# Mutating a minibinder against a Herpetosiphon DUF559 protein

The target was a DUF559 domain-containing protein from Herpetosiphon.

Target sequence: MDRLQIPYHLAQKIQAIAQTFRKVATPSEALLWEAIRGRKLDGRKFRRQHPIGSFIVDFICIEEMLIVEVDGAIHSDQYEADAERQALLECLGYRVLRLTADSVEHDLPNALAAIQGMWCI

Starting minibinder: NEEEEEIPEPNSPEGRAYMRAIMASMLSDLFGDLRKYFSKAQVREILMYAAEGNEMATEVAEEVVAAN

In silico complex, binder last:
């Protein structure tokens, strides 16, 4: 990889895709999904692992134009790729709420309240 | 069907097919972008790097390269 002169924007896309493929269902993602699936959170329909462009988002509520991401460890070398990904999603009209895995695992009611605070309708 | 889960059980045949389709879409799109700059062999190396660590993604990456 470092031997190829890859344009920066493509290198960011490659890393974002690699991140998506290495992502495994964490306990936090399973916990959140159980709490929101089947319209359990204020009647909103969430989908998980939903494709948008070149990305797969953790959870999406299309009727609210809301994406919810559950982040694990923070990687400093991934900040620009994460910012570019979020800018693209926001350009498509989606609002992005990022929750930590810790908050979902240890304070699920507060994590759900944060999602509820994002309702537009 | 909005009252039912949209994503099949991950380990079921349906869930595996769903994930493969998503991976194929993402890798095909990346293939096209990279082919503007690199040879097919170079793009294969890049896709295999992106898929590293995920057996299904590795299989899909090879299929995408072979199909193009």
């Amino acid at each position: 990889m470092d031997r190829l002169q890859i344009p920066y924007h493509l290198a960011q896309k490659i890393q974002a895709i690699a991140q998506t493929f290495r992502k495994v269902a964490t306990p936090s993602e399973a916990l959140l999904w159980e709490a929101i699936r089947g319209r359990k959170l204020d009647g909103r329909k969430f989908r998980r692992q939903h494709p948008i462009g070149s990305f797969i988002v953790d959870f999406i509520c299309i009727e609210e134009m809301l994406i919810v991401e559950v982040d694990g460890a923070i990687h400093s070398d991934q900040y620009e790729a994460d910012a570019e990904r979020q800018a693209l999603l926001e350009c498509l009209g989606y609002r992005v709420l990022r929750l930590t895995a810790d908050s979902v695992e240890h304070d699920l009611p507060n994590a759900l309240a944060a999602i509820q605070g994002m309702w537009c309708i | 069907n909005e009252e039912e889960e949209e994503i099949p059980e991950p380990n079921s045949p349906e869930g595996r097919a769903y994930m493969r389709a998503i991976m194929a879409s993402m890798l095909s799109d990346l293939f096209g972008d990279l082919r503007k700059y690199f040879s097919k062999a170079q793009v294969r190396e890049i896709l295999m790097y992106a898929a590293e660590g995920n057996e299904m993604a590795t299989e899909v990456a090879e299929e995408v390269v072979a199909a193009n």

All structures and changes in binding described here were computed, not measured.

## Design 1: L30W

L30W ranked lower than the starting design, which remained the baseline. Leu30, in the binder's first helix, had rested against the target's Lys13, Ile14 and Ile17. With tryptophan there, the complex could not be modelled reliably, so there were no new contacts to compare. The large indole may have been too bulky for a spot where two helices met.

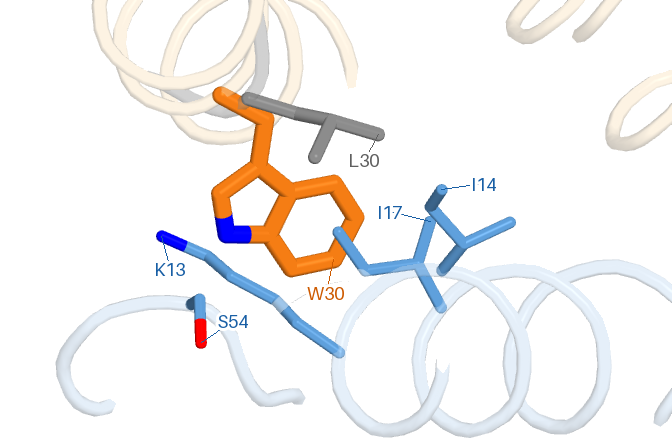
L30W laid onto the earlier pose, with the old side chain in gray, the new one in orange and the target's Lys13, Ile14, Ile17 and Ser54 in blue. These views use one predicted model apiece and draw its polar contacts as dashes; the discussion ignores those that don't recur across predictions.

## Design 2: E5D

E5D was predicted to be helpful and became the baseline. Glu5, in the binder's N-terminal loop, had only grazed the target's Trp33. Aspartate kept the negative charge on a shorter side chain and made no lasting contact with the target, so the contacts did not explain the gain.

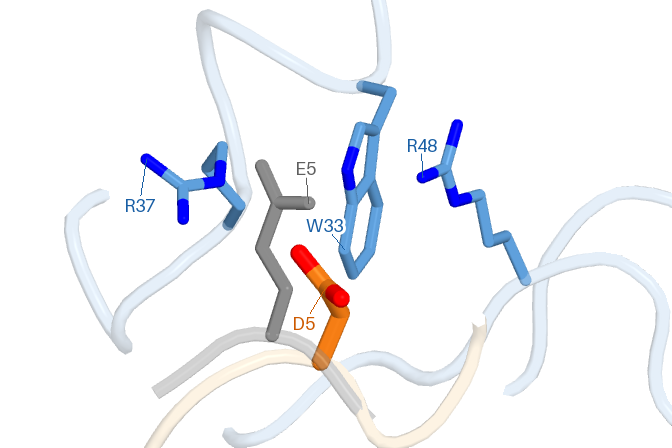
E5D with the target's Trp33, Arg37 and Arg48.

## Design 3: Y18R

With Y18R, the design ranked far higher, and the mutation was carried forward. Tyr18, in the binder's first helix, had hydrogen-bonded to the backbone of target Gln49, and arginine did the same. Nearby, binder Met19 gained contact with target Ile56 and binder Ile22 with target Pro51, while binder Ile7 left target Gln49. Arginine's flexible chain may have supplied the hydrogen bond while letting the helix settle more closely than a rigid ring allowed.

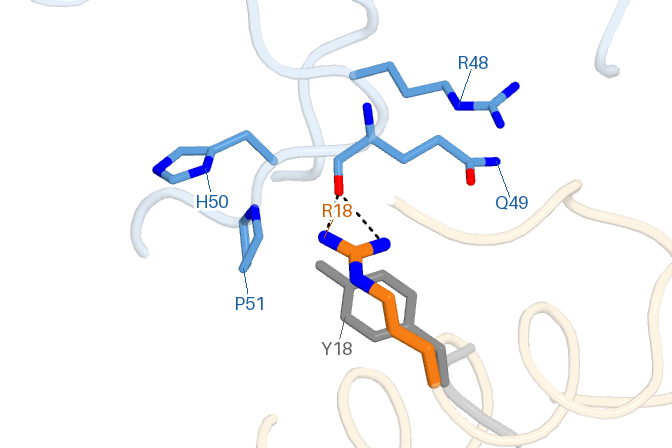
Y18R with the target's Arg48, Gln49, His50 and Pro51.

## Design 4: M23Q

M23Q was expected to enhance affinity greatly, and it joined E5D/Y18R in the baseline. Both methionine and glutamine lay against the target's Phe21 from this first-helix position, and the only other change was that binder Met19 lost contact with target Gln49. The contacts offered no clear reason for so large a gain. Possibly the site was partly exposed, suiting an amide that could touch the ring and still interact with water.

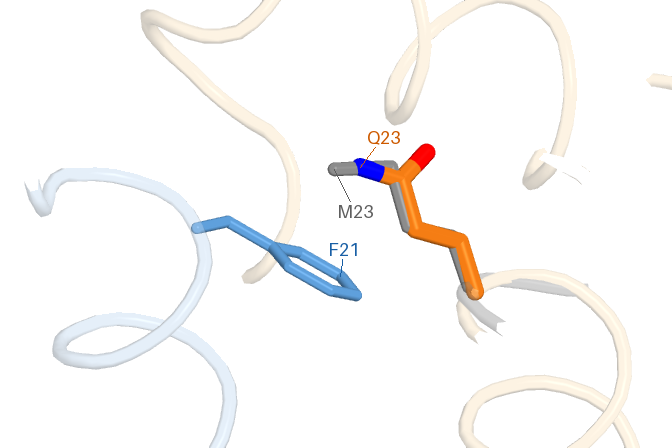
M23Q beside the target's Phe21.

## Design 5: P10E

P10E was predicted to bind much worse and was dropped. The binder's Pro10 had only brushed target Arg48, and glutamate found no stable partner. Although binder Met26 picked up target Thr20, Arg48 lost its backbone hydrogen bond with binder Pro8 and its salt bridge with binder Glu9. Proline restricts the backbone, so it probably helped by holding its neighbours in the loop in position.

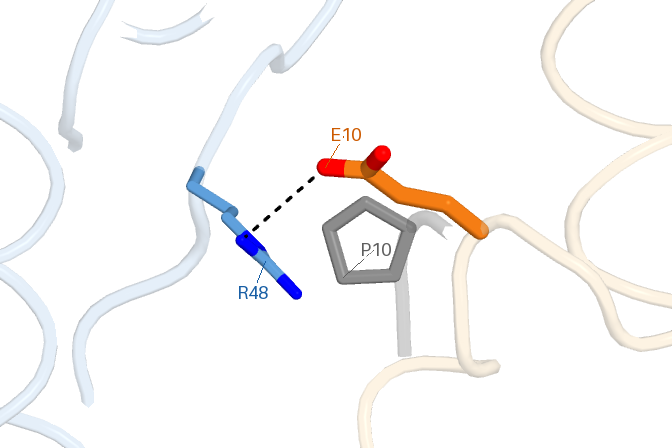
P10E near the target's Arg48.

## Design 6: D33R

The charge reversal D33R ranked far below the baseline. Asp33, in the binder's first helix, had touched target Leu10 and formed a salt bridge with target Lys13. Arginine still reached both residues, but placed a positive charge next to the lysine. It also formed a new salt bridge with target Glu84, which apparently could not make up for turning an attraction into a repulsion.

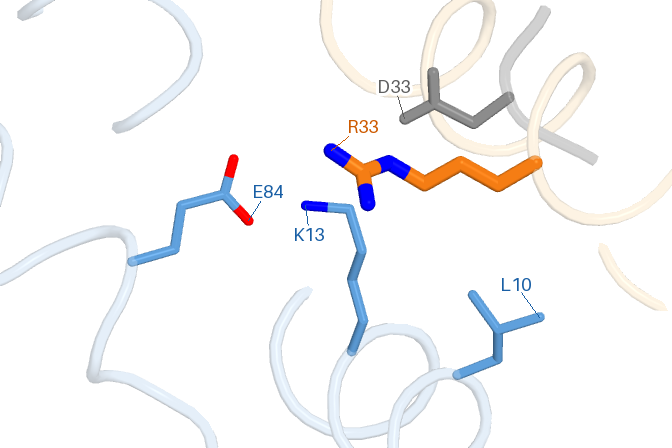
D33R with the target's Leu10, Lys13 and Glu84.

## Design 7: R18L

R18L was predicted to be very harmful, so arginine stayed. The binder's Arg18 had hydrogen-bonded to the backbone of target Gln49, whereas the leucine variant gave no trustworthy model of the complex. Tyrosine and arginine can both donate a hydrogen bond from the end of a long side chain. Leucine cannot, which suggested that this position needed reach and a polar tip.

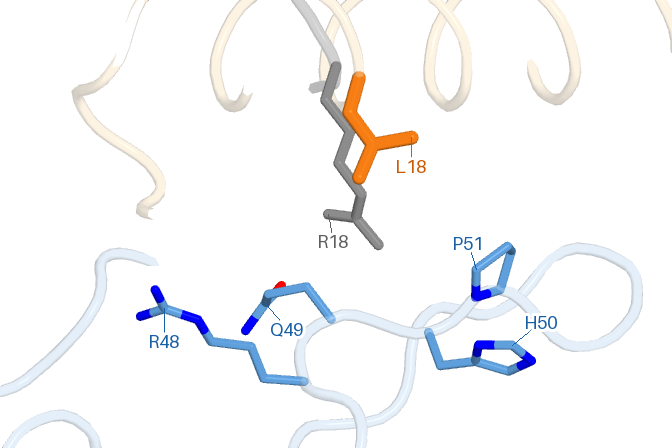
R18L with the target's Arg48, Gln49, His50 and Pro51.

## Design 8: I22L

I22L was expected to reduce affinity and was not kept. Either side chain at this first-helix position sat against the target's Pro51 and Ile56. One turn along, however, binder Met26 gave up target Phe55 and met target Thr20. Leucine and isoleucine differ only in where they branch, so that difference in shape may have nudged the neighbouring packing into a poorer arrangement.

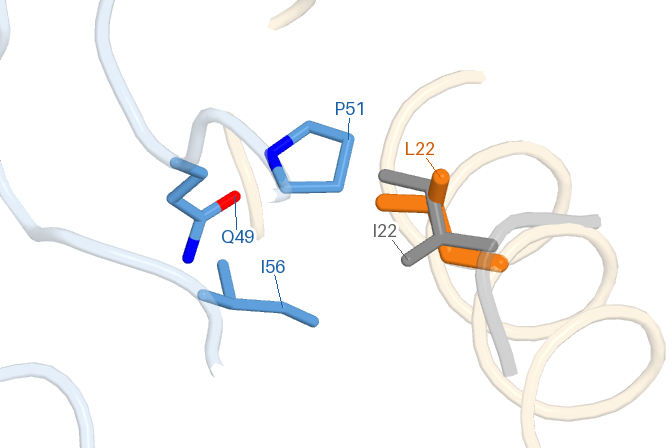
I22L with the target's Gln49, Pro51 and Ile56.

## Design 9: E4D

E4D ranked about level with the baseline, which stayed as it was. Glu4, in the binder's N-terminal loop, had formed a salt bridge with target Arg39 and leaned on target Lys45. The shorter aspartate only skimmed the target's Trp33 and Lys45. The salt bridge seemed to be worth little, as is common for ion pairs near a flexible chain end.

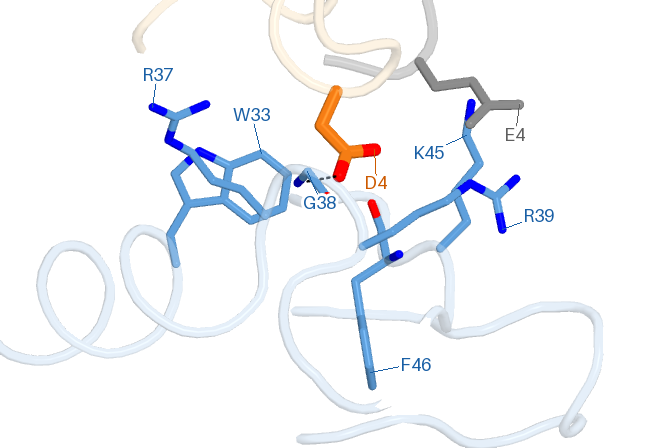
E4D with target residues including Trp33, Arg39 and Lys45.

## Design 10: N54D

The N54D design was predicted to bind far worse and was set aside. Asn54, in the loop after the binder's second helix, had lain against target Phe21 and hydrogen-bonded to its backbone. Aspartate hardly reached that residue. It lacks the amide NH2 of asparagine, so the loss of a hydrogen bond donor was a likely cause.

Other contacts shifted too. Binder Ile7 lost its backbone hydrogen bond to target Arg48, binder Met19 left target Ile56, and binder Met26 traded the target's Phe55 for Ile17 and Thr20, while binder Ile46 gained target Ile6.

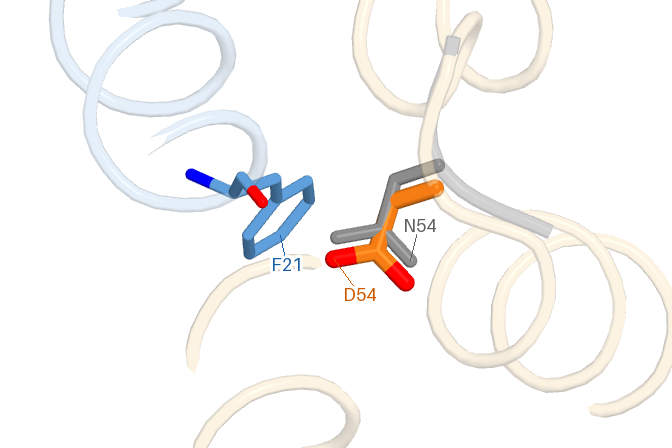
N54D beside the target's Phe21.

## Design 11: M19W

M19W ranked much lower, leaving the baseline unchanged. Tryptophan kept the contact that Met19, in the binder's first helix, had made with target Ile56. But binder Met26 moved from the target's Phe55 to Ile17 and Thr20, and binder Phe38 gained target Pro7. Making room for the rigid ring may have shifted the helix away from its better fit.

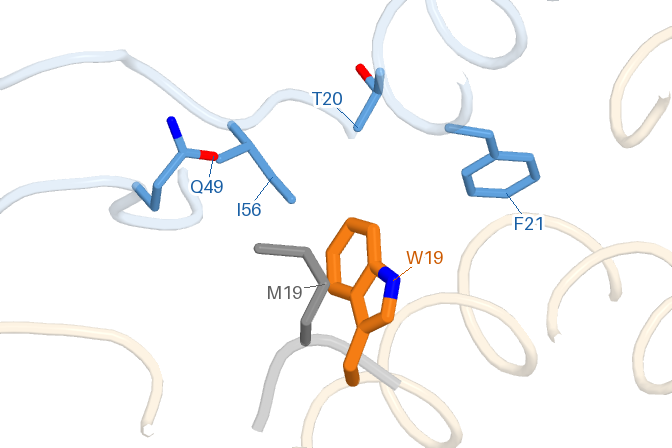
M19W with the target's Thr20, Phe21, Gln49 and Ile56.

## Design 12: M19I

A large drop in affinity was predicted for M19I, and methionine was retained. Unlike binder Met19, isoleucine held no steady contact with target Ile56 or its neighbours. Binder Ile22 also lost target Pro51 and binder Met26 lost target Phe55, though binder Phe38 gained target Pro7. Together with the tryptophan result, this suggested that the site suited a long, slender, flexible side chain.

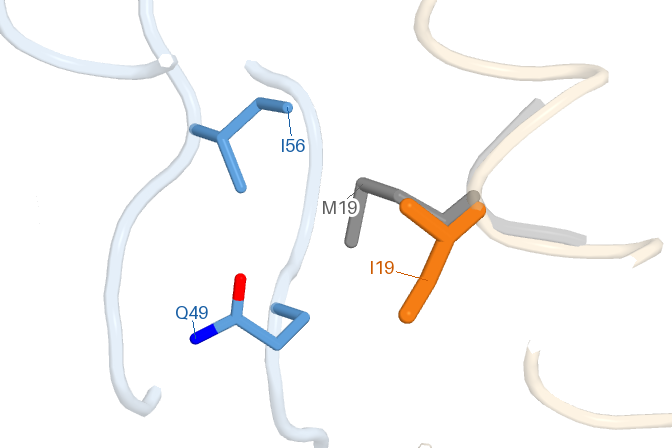
M19I with the target's Gln49 and Ile56.

## Design 13: Q23F

Q23F was predicted to be strongly harmful and was discarded. The binder's Gln23 had touched target Phe21. Phenylalanine did so too and also reached target Ile56, but binder Met19 lost its own contact there, perhaps crowded out by the ring. Glutamine had now outranked both methionine and phenylalanine, suggesting that this position preferred a polar side chain despite its aromatic partner.

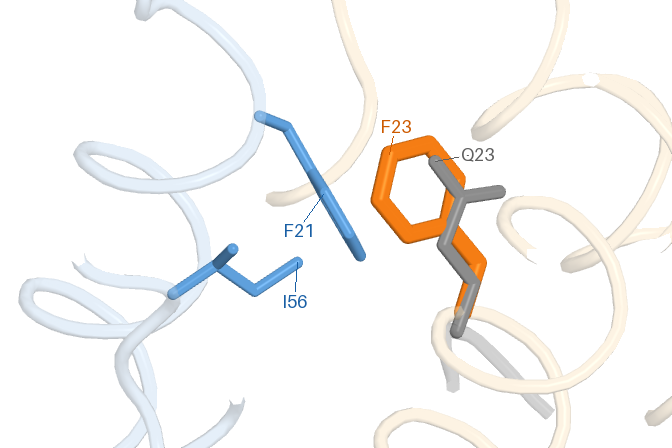
Q23F with the target's Phe21 and Ile56.

## Design 14: E4N

E4N was predicted to be harmless but no better, so the binder kept Glu4. Asparagine gave up the salt bridge to target Arg39 and the contact with target Lys45, making only glancing contact with the target's Trp33, Arg37 and Gly38. Neither shortening this side chain nor removing its charge had made much difference.

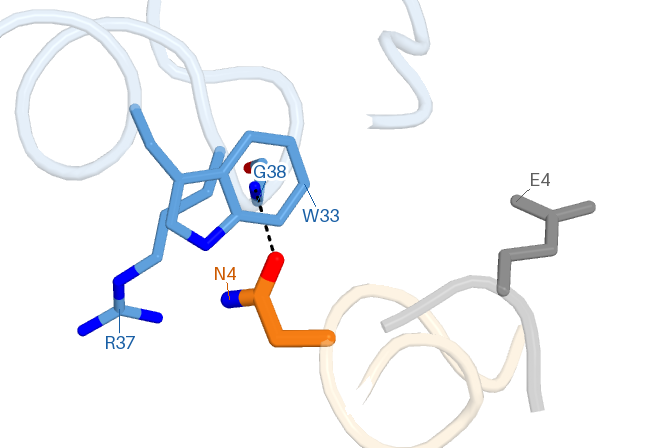
E4N, with the old binder laid onto the new pose, near the target's Trp33, Arg37 and Gly38.

## Design 15: A57E

A57E ranked lower and was not carried forward. Like Ala57 in the binder's third helix, glutamate sat against target Phe21. Elsewhere, binder Pro10 gained the target's Ala25 and Gln49, and binder Met19 also reached Gln49. The binder lost the hydrogen bond from Pro8 to target Arg48, the salt bridge from Asp29 to target Lys13 and the contact of Ile46 with target Ile14. Such scattered changes hinted that a larger, charged residue altered how the whole binder sat.

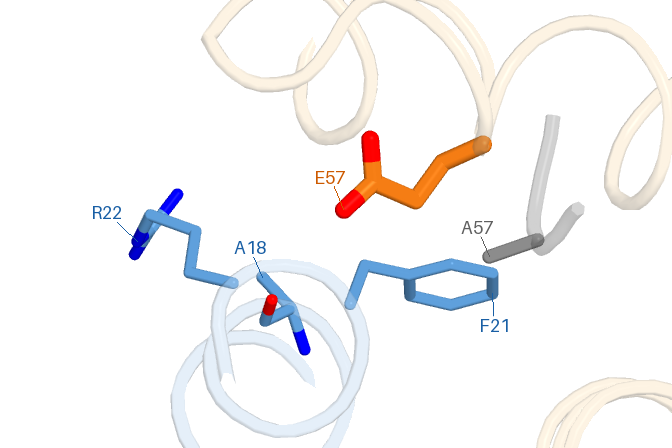
A57E with the target's Ala18, Phe21 and Arg22.

## Design 16: L27F

L27F was expected to reduce affinity sharply, and the baseline held. Leu27, in the binder's first helix, had rested on target Phe21. Phenylalanine kept that contact and added target Ile17, so no lost contact accounted for the result. The ring may have fitted poorly among the other binder side chains gathered around the target's Phe21.

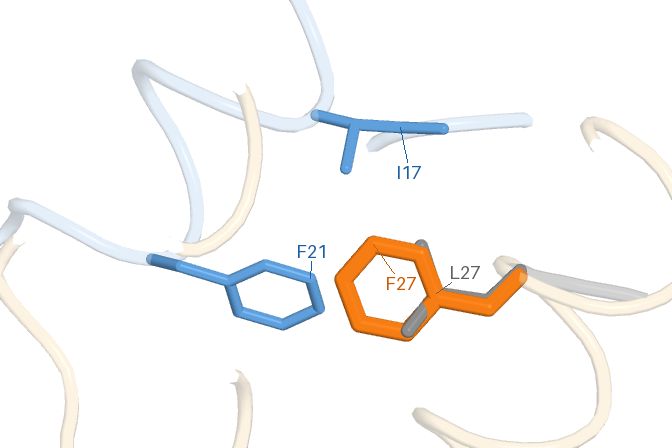
L27F with the target's Ile17 and Phe21.

## Design 17: P10A

P10A ranked far lower and was rejected. Binder Pro10 had lightly touched target Arg48, while alanine made no persistent contact. As with P10E, the backbone hydrogen bond between binder Pro8 and target Arg48 disappeared. Seeing the same loss with a small, neutral residue pointed to the missing proline ring as the likely cause in both designs.

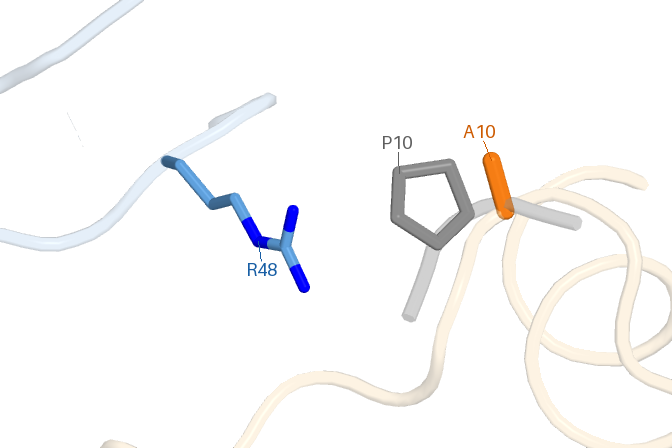
P10A near the target's Arg48.

## Design 18: A51P

Predicted binding was worse with A51P, so alanine remained. Ala51, in the binder's second helix, had just grazed target Phe21, and proline had no steady partner. The binder's Pro8, Met26 and Ile46 lost their respective contacts with the target's Arg48, Phe55 and Ile14. Binder Pro10 gained target Ala25, and both it and binder Met19 gained target Gln49. Proline lacks the backbone NH that a helix uses for hydrogen bonding, and a local distortion may have spread across the interface.

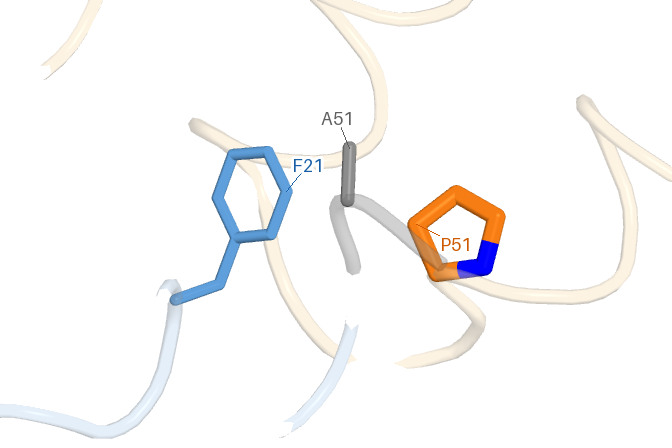
A51P near the target's Phe21.

## Design 19: Y49F

Y49F was predicted to bind about as well as the baseline and did not replace it. Tyr49, in the binder's second helix, had lain against target Ile14. Phenylalanine preserved this and added a backbone hydrogen bond to target Arg22, while binder Gln42 lost target Leu4. The tyrosine hydroxyl appeared dispensable.

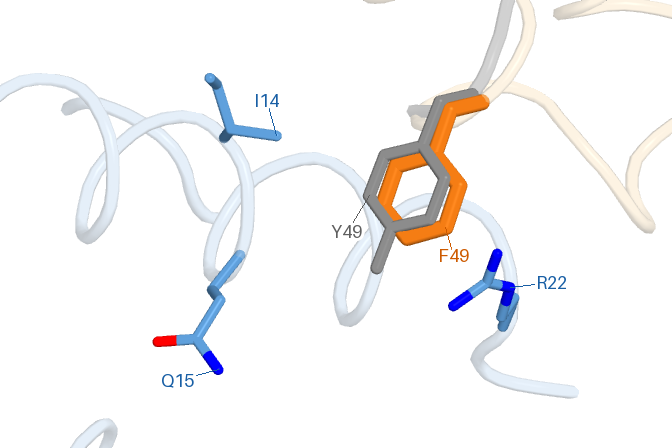
Y49F with the target's Ile14, Gln15 and Arg22.

## The final design: E5D/Y18R/M23Q

The best design overall carried E5D/Y18R/M23Q. It ranked far higher than the starting binder, and its interface was predicted with confidence.

Final sequence: NEEEDEIPEPNSPEGRARMRAIQASMLSDLFGDLRKYFSKAQVREILMYAAEGNEMATEVAEEVVAAN

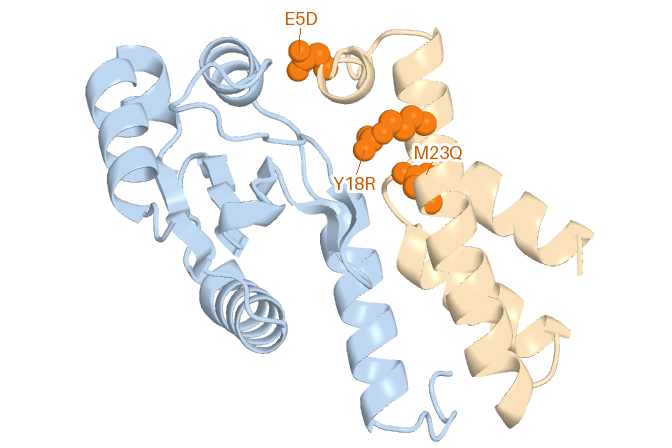
The final complex, with the target in pale blue, the binder in pale orange and the side chains changed by E5D/Y18R/M23Q as orange spheres.

## What this target wants from a binder

The predictions favored an interface built mainly on the binder's first helix. Arg18 hydrogen-bonded to the backbone of target Gln49, while the binder's Met19, Ile22 and Met26 covered the patch around the target's Pro51, Phe55 and Ile56. Shape seemed to matter here, since every hydrophobic replacement tried at 19 or 22 ranked lower. Farther along, the predictions favored leucine over tryptophan at binder position 30, and an acidic residue at 33 facing target Lys13.

Around target Phe21, the preferred binder residues were a polar glutamine at 23, leucine at 27, a hydrogen-bonding asparagine at 54 and a small alanine at 57. In the binder's N-terminal loop, Pro10 appeared to hold its neighbours against target Arg48, and aspartate was favored at 5 for reasons that remained unclear. Binder positions 4 and 49 tolerated the modest changes tried.

The predictions argued against large aromatics at binder positions 19, 23, 27 and 30, a positive charge at 33, a negative charge at 54 or 57, a nonpolar side chain at 18, removing the proline at 10 and adding one at 51. Touching more of the target was no guarantee of better predicted binding: Q23F and L27F each reached farther across it, and both ranked far lower.